Target, desulfoferrodoxin from Clostridia: MELKFYVCEHCGNMVEMVKSSGVPMMCCGQKMTEIIPGTVDAAREKHVPVYEVNGNAVLVRVGAVEHPMQDVHYIEWIALQTRQGVQRKALKPGEKPEASFALCEGDEVVAAYAYCNLHGLWKA

Starting binder, a 63-residue minibinder: GLAEVIRQLEESLDEENDAVVIEALKEMAEEGVDKIDPRDYRAVYREGRRVAKRKLAERKAAQ

Backbone model:
């Protein structure tokens, strides 16, 4: 149920593990590091995503208090996990830290994820 | 350069949650830190966190 993300501490490559065999993923001659949500000590109110559902539309904001969107410090992407799949939207500095998603008929939100370039992954 | 990147990082960080990290970044700006590309903002921040963790450990050992 929980999405799993990994990063290479050397080059910064980031991947989502779509299917796991249990074999470690390697990048730059070393194991990629799993990014665990909520493990970096930072302002939760600015990092934990919040979302609202209106009909088949979902708006995810990061967070209850707006996160910075500067070149050195911003939300790189927001992901929405639903029962039927996963959607992800990349953000750029200067944009609002939010993303809108559409649900297909019969779908439901399971979790929202946000990734901060400095403070890591956060989940709601 | 490095000092300017550190200044921008400090401006964006939450002082309540990042106070020791902000202190560490200020020291790095004054002293310089070799082998870190200032364009790698994550690496600069990670070094600040490493220094902050060491400072906190030193404070606890001195109690």

The site consists mostly of target loops: E9, V40 to A43, P68, Q70 to H73, and N117 to H119. Strand residues V7 and Y115 and helix residue K46 complete it. At the start, the binder's helix 1 and the following loop lie against target V72, H73 and L118, while its helix 3 reaches E9, D71, V72, L118 and H119. All structures here are computed, and each mutation's effect is inferred from the modelled interface rather than measured.

## Trial 1: R42H

The predicted binding verdict for R42H is that it worsens. In helix 3 of the binder, R42 forms a salt bridge with target E9. Histidine, shorter and mostly neutral, instead hydrogen-bonds to the backbone of target N117. That bond and new packing of binder L13 on target L118 apparently do not repay the lost charge pair.

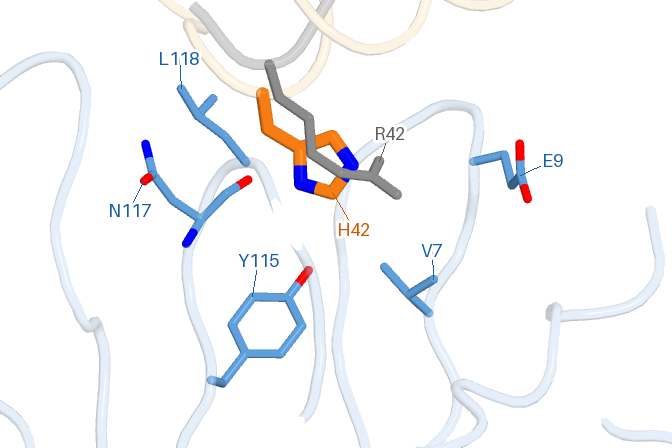
R42H near target V7, E9, Y115, N117 and L118, with the old side chain gray, the new one orange and target residues blue. Here and below, any dashes link polar atoms that lie close in one sampled model; some don't hold up in repeat predictions, and the text doesn't count them.

## Trial 2: Y41W+Y45D

With Y41W+Y45D, the modelled complex seems far more loosely bound. Both tyrosines belong to binder helix 3. Y41 rests on target D71 and V72, while Y45 lies against L118 and H119 and hydrogen-bonds to the latter. One ring grows and the other gives way to a small acid. The binder can no longer be placed reliably, and this trial alone cannot divide the blame.

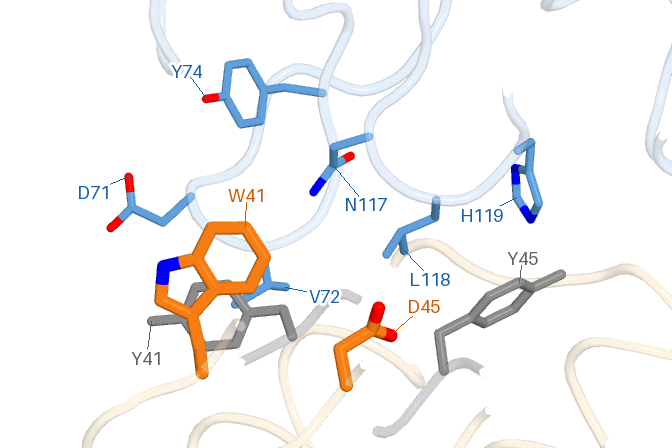
Y41W+Y45D with target D71, V72, Y74 and N117 to H119.

## Trial 3: R42E+Y45D

If R42E+Y45D is made, the binder is expected to bind much worse. Helix 3 now carries acids in place of both the arginine that pairs with target E9 and the ring that covers L118 and H119. No dependable bound structure emerges. Charge reversal and lost packing are both plausible causes.

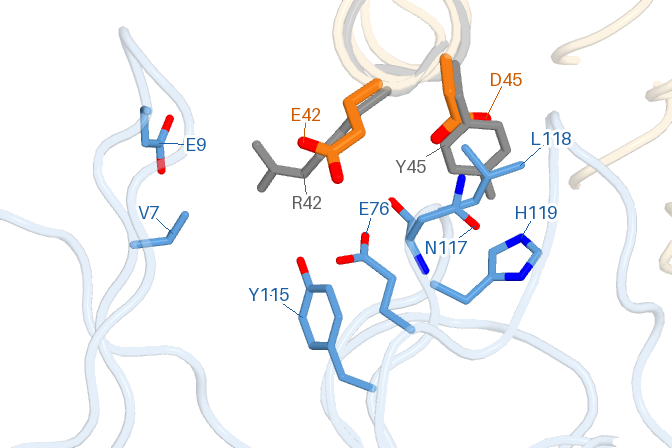
R42E+Y45D with target V7, E9, E76, Y115 and N117 to H119.

## Trial 4: L13Y

For L13Y, the verdict is a large drop in predicted binding. Binder L13, in the loop after helix 1, sits against target H73. With tyrosine there, the binder's placement becomes uncertain. The long, rigid ring may not fit a space that suits leucine, though there are no reliable new contacts to confirm this.

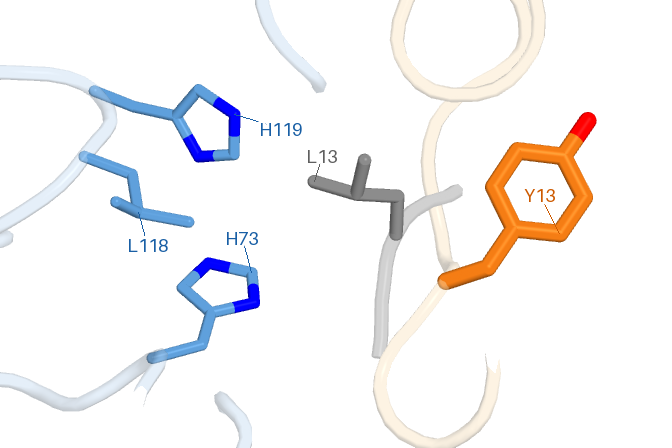
L13Y beside target H73, L118 and H119.

## Trial 5: R42Y

With R42Y, the predicted complex seems more loosely bound. The binder again gives up its salt bridge from position 42 to target E9, and the tyrosine only grazes E9, N117 and L118. Together with the histidine result, this suggests that a ring is a poor substitute for a long, positive side chain here.

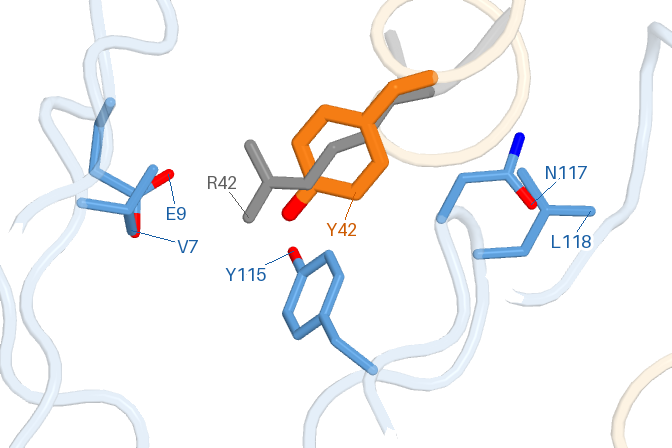
R42Y among target V7, E9, Y115, N117 and L118.

## Trial 6: R42E

If R42E is made alone, the binder is predicted to bind worse. The glutamate leans on target N117, but it cannot pair with E9 and sits near another target acid, E76. Neutral replacements also lose ground, so the missing salt bridge is the likely common cause. The drop is smaller than in trial 3, which implicates Y45D in the extra damage there.

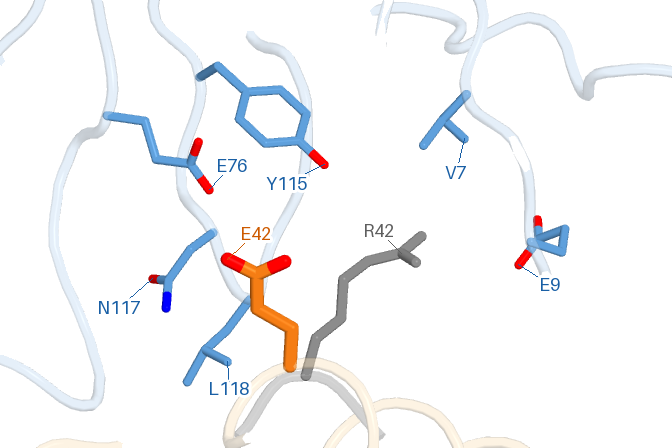
R42E among target V7, E9, E76, Y115, N117 and L118.

## Trial 7: Y41W

The computed verdict on Y41W alone is much weaker binding. Where the binder's tyrosine lies on target D71 and V72, tryptophan leaves no trustworthy arrangement of the two proteins. Its broader ring may be hard to accommodate against this loop. Since this mutation is so damaging by itself, trial 2 says little about Y45D.

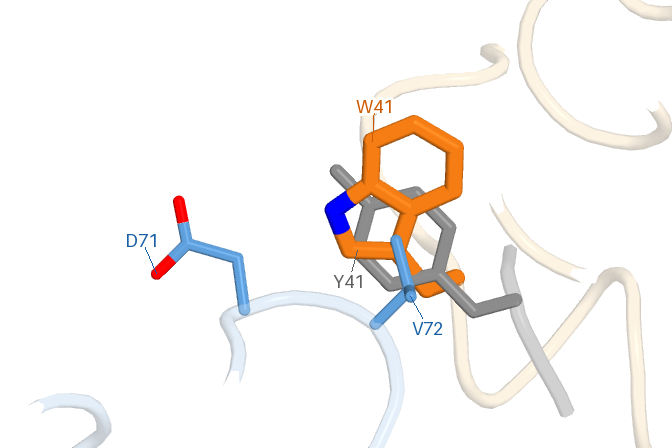
Y41W beside target D71 and V72.

## Trial 8: Q8R+N17P

With Q8R+N17P, the modelled complex seems more tightly bound, and this design becomes the current lead. In binder helix 1, R8 keeps the glutamine's contact with target V72 and adds a salt bridge to D71. In helix 2, N17 only brushes target D41 and A42, whereas P17 settles against D41. Proline also restricts the backbone, which often suits the start of a helix.

Elsewhere, binder E15 gains a salt bridge to target K46, binder L13 packs on L118, and binder R46 adds packing on E9. Both mutations are carried forward, and neither can take the credit alone.

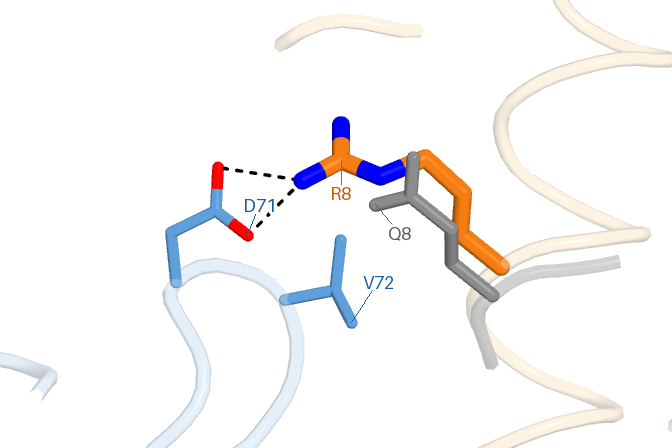
Q8R beside target D71 and V72.

## Trial 9: K35S

If K35S is made, the binder is expected to bind about equally well. Position 35 lies in a binder loop, where neither lysine nor serine makes lasting contact with the target. Removing a charge away from the interface seems to matter little, and the current lead keeps K35.

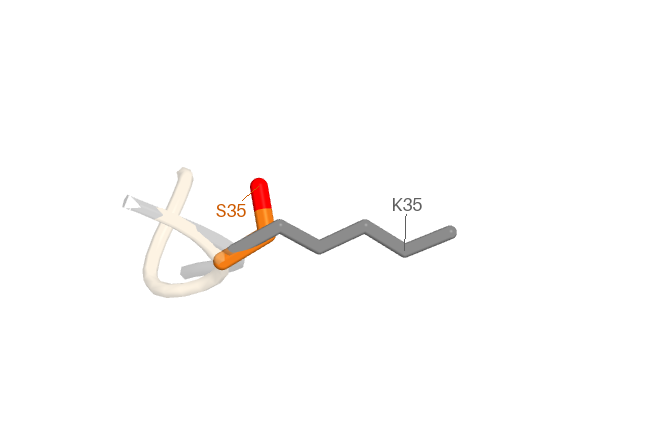
K35S, with no target residue close enough to be drawn.

## Trial 10: L9G

The verdict for L9G is far weaker predicted binding. L9, in binder helix 1, presses on the hydrophobic target residues V72 and L118. Glycine removes that side chain and also tends to destabilize helices. Either effect could explain why the model no longer finds a convincing position for the binder.

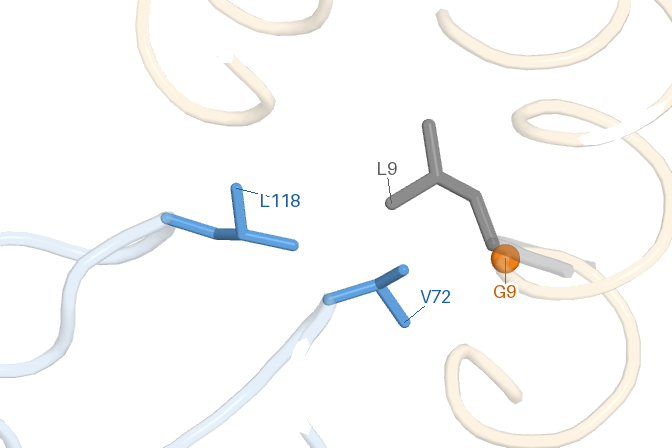
L9G beside target V72 and L118.

## Trial 11: S12E

With S12E, the predicted complex seems about as tightly bound as the current lead. In binder helix 1, S12 hydrogen-bonds to target Q70 and H73 and sits against H73. Glutamate trades these interactions for packing on Q70 and V72. The exchange appears roughly even, so the serine's hydrogen bonds look replaceable. S12 stays.

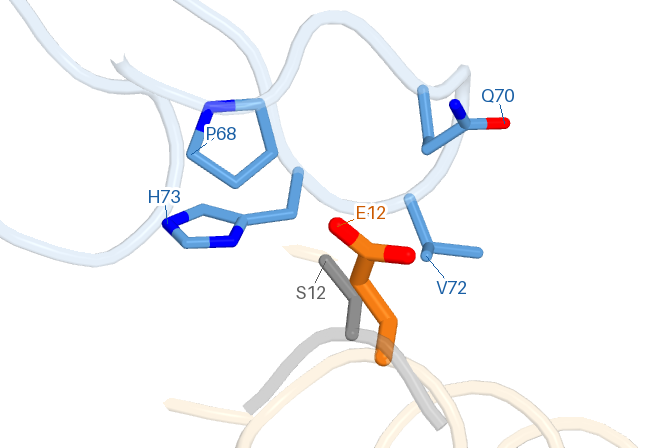
S12E among target P68, Q70, V72 and H73.

## Trial 12: L13I+R46I

If L13I+R46I is made, the binder is predicted to bind far worse. In the binder's loop, isoleucine 13 keeps the leucine's contact with target L118 but loses H73. In helix 3, R46 engages target E9 through a salt bridge, a hydrogen bond to its backbone and packing, all of which vanish with isoleucine.

The binder's E15 also loses its salt bridge to target K46, and its R42 leaves V7. New contacts from binder E15 to A42 and Y41 to D71 seem not to compensate. Losing the hold on E9 is a plausible cause, but the two mutations are not separated.

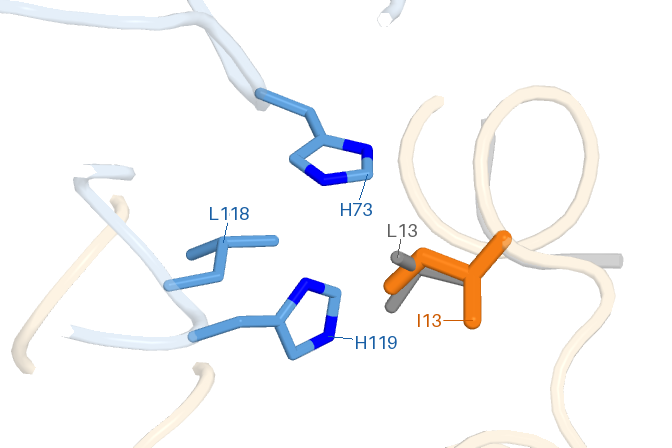
L13I beside target H73, L118 and H119.

## Trial 13: D14T

The predicted binding verdict for D14T is an improvement, and it joins the current lead. In the binder's loop, D14 forms a salt bridge with target K46, while T14 has no persistent target contact. Neighbouring binder E15 also loses a hydrogen bond to the backbone of target A43 and comes near the like charge of target E45. These contacts do not explain the gain.

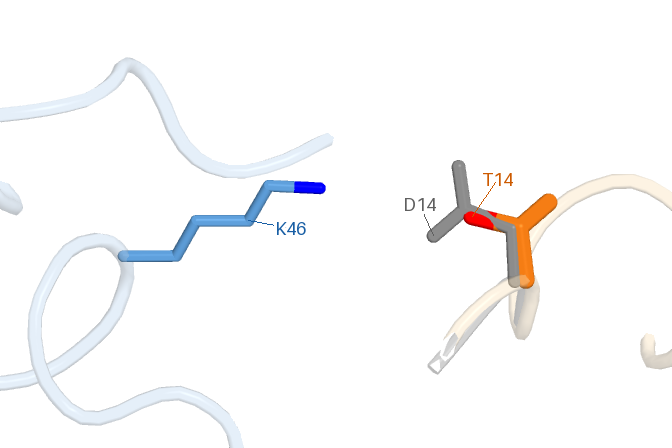
D14T near target K46.

## Trial 14: E15D

With E15D, the modelled complex seems more tightly bound, so the current lead takes this mutation too. Binder E15 touches target A43 and pairs with K46, but lies close to the acidic E45. Aspartate keeps the A43 contact and the salt bridge, adds packing on K46, and is no longer close to E45. Binder P17 also gains contact with target A42. The shorter acid probably preserves the attraction while easing the repulsion.

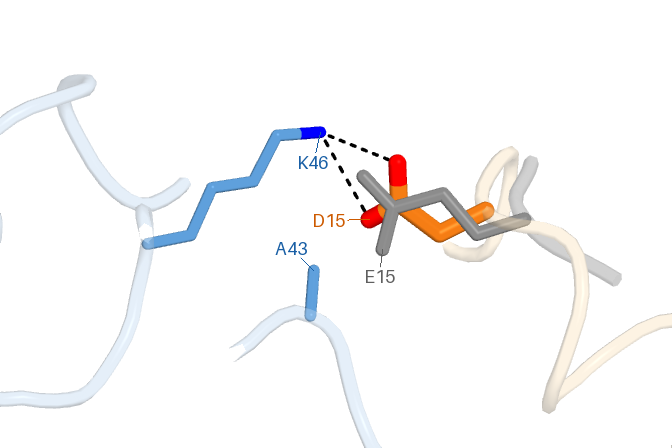
E15D beside target A43 and K46.

## Trial 15: Y41P

If Y41P is made, the binder is expected to bind worse. Proline still touches target V72 but lacks the tyrosine's contact with D71, and it may distort helix 3. Although binder L9 gains packing on target L118, binder S12 loses its hydrogen bond to Q70, and L13 comes away from H73 and L118. Since tryptophan also does poorly, position 41 seems to need a particular fit that tyrosine supplies.

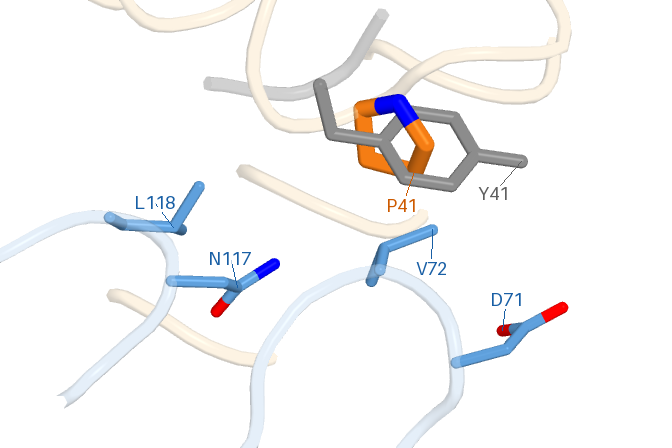
Y41P with target D71, V72, N117 and L118.

## Trial 16: D18H

For D18H, the computed verdict is much weaker binding. D18, in binder helix 2, hydrogen-bonds to target H119. Histidine also bonds to H119 and adds packing, so the local contacts do not account for the drop. Elsewhere, however, binder L13 loses target H73, P17 loses A42, and R42 loses V7. The bulkier, mostly neutral ring may shift how the whole binder sits.

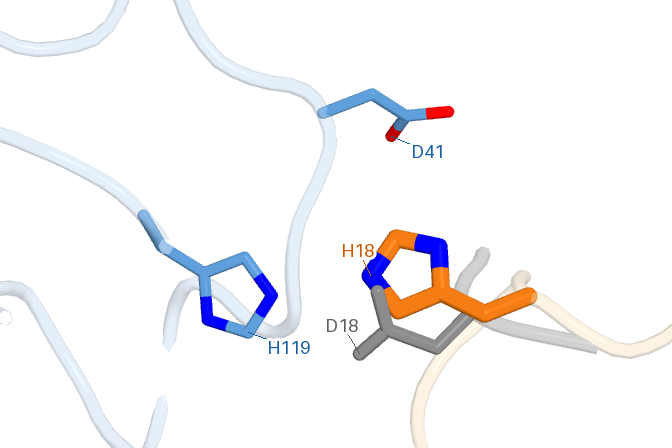
D18H beside target D41 and H119.

## Trial 17: A19K+Y41P

With A19K+Y41P, the predicted complex seems more loosely bound. Position 19, in binder helix 2, has no stable target contact as alanine or lysine. P41 again keeps target V72 and loses D71, and binder R46 stops packing on E9. Y41P alone also weakens predicted binding, so it is the likelier cause, and A19K does not rescue it.

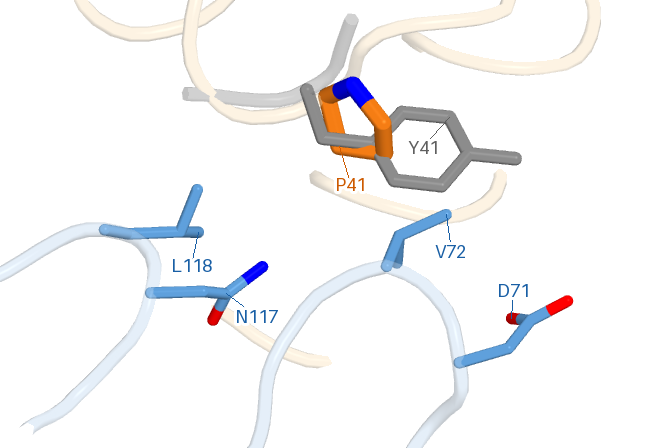
Y41P, in the design that also carries A19K, with target D71, V72, N117 and L118.

## The resulting design

The best design overall is the lead from trial 14, carrying Q8R+D14T+E15D+N17P. Its interface is modelled with confidence, and it is predicted to bind far better than the starting binder.

Final binder: GLAEVIRRLEESLTDEPDAVVIEALKEMAEEGVDKIDPRDYRAVYREGRRVAKRKLAERKAAQ

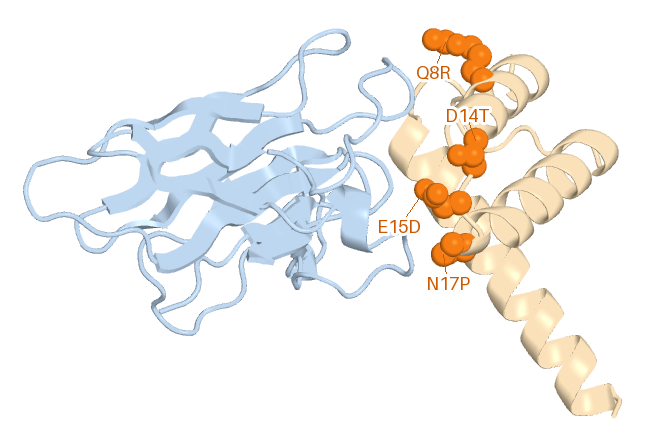
The final complex, with the target pale blue, the binder pale orange and side chains that differ from the start as orange spheres.

## What this target wants

The predictions favor a closely fitted hydrophobic and aromatic centre over target V72, H73, L118 and H119. The binder supplies it with leucines at 9 and 13 and tyrosines at 41 and 45, although the evidence for Y45 comes only from paired mutations.

Around that centre, they favor charges that complement the target. Binder R42 pairs with target E9 and also meets V7 and Y115, and it outperforms every replacement tried. Binder R46 holds E9 as well, and R8 pairs with D71, though neither is tested alone. At binder position 15, a short acid suits target K46 while staying clear of E45.

Smaller contacts complete the interface. Binder D18 hydrogen-bonds to target H119, P17 rests on D41 and A42, and R49 touches V40. Threonine is preferred to aspartate at 14 for reasons that remain unclear, while position 12 tolerates glutamate and position 35 serine.

The predictions argue against bulkier rings at 13, 18 and 41, glycine at 9, proline at 41, and removing the positive charge at 42. They also caution against judging a mutation by its own contacts, since D14T loses a salt bridge and fares better, while D18H adds packing and fares far worse.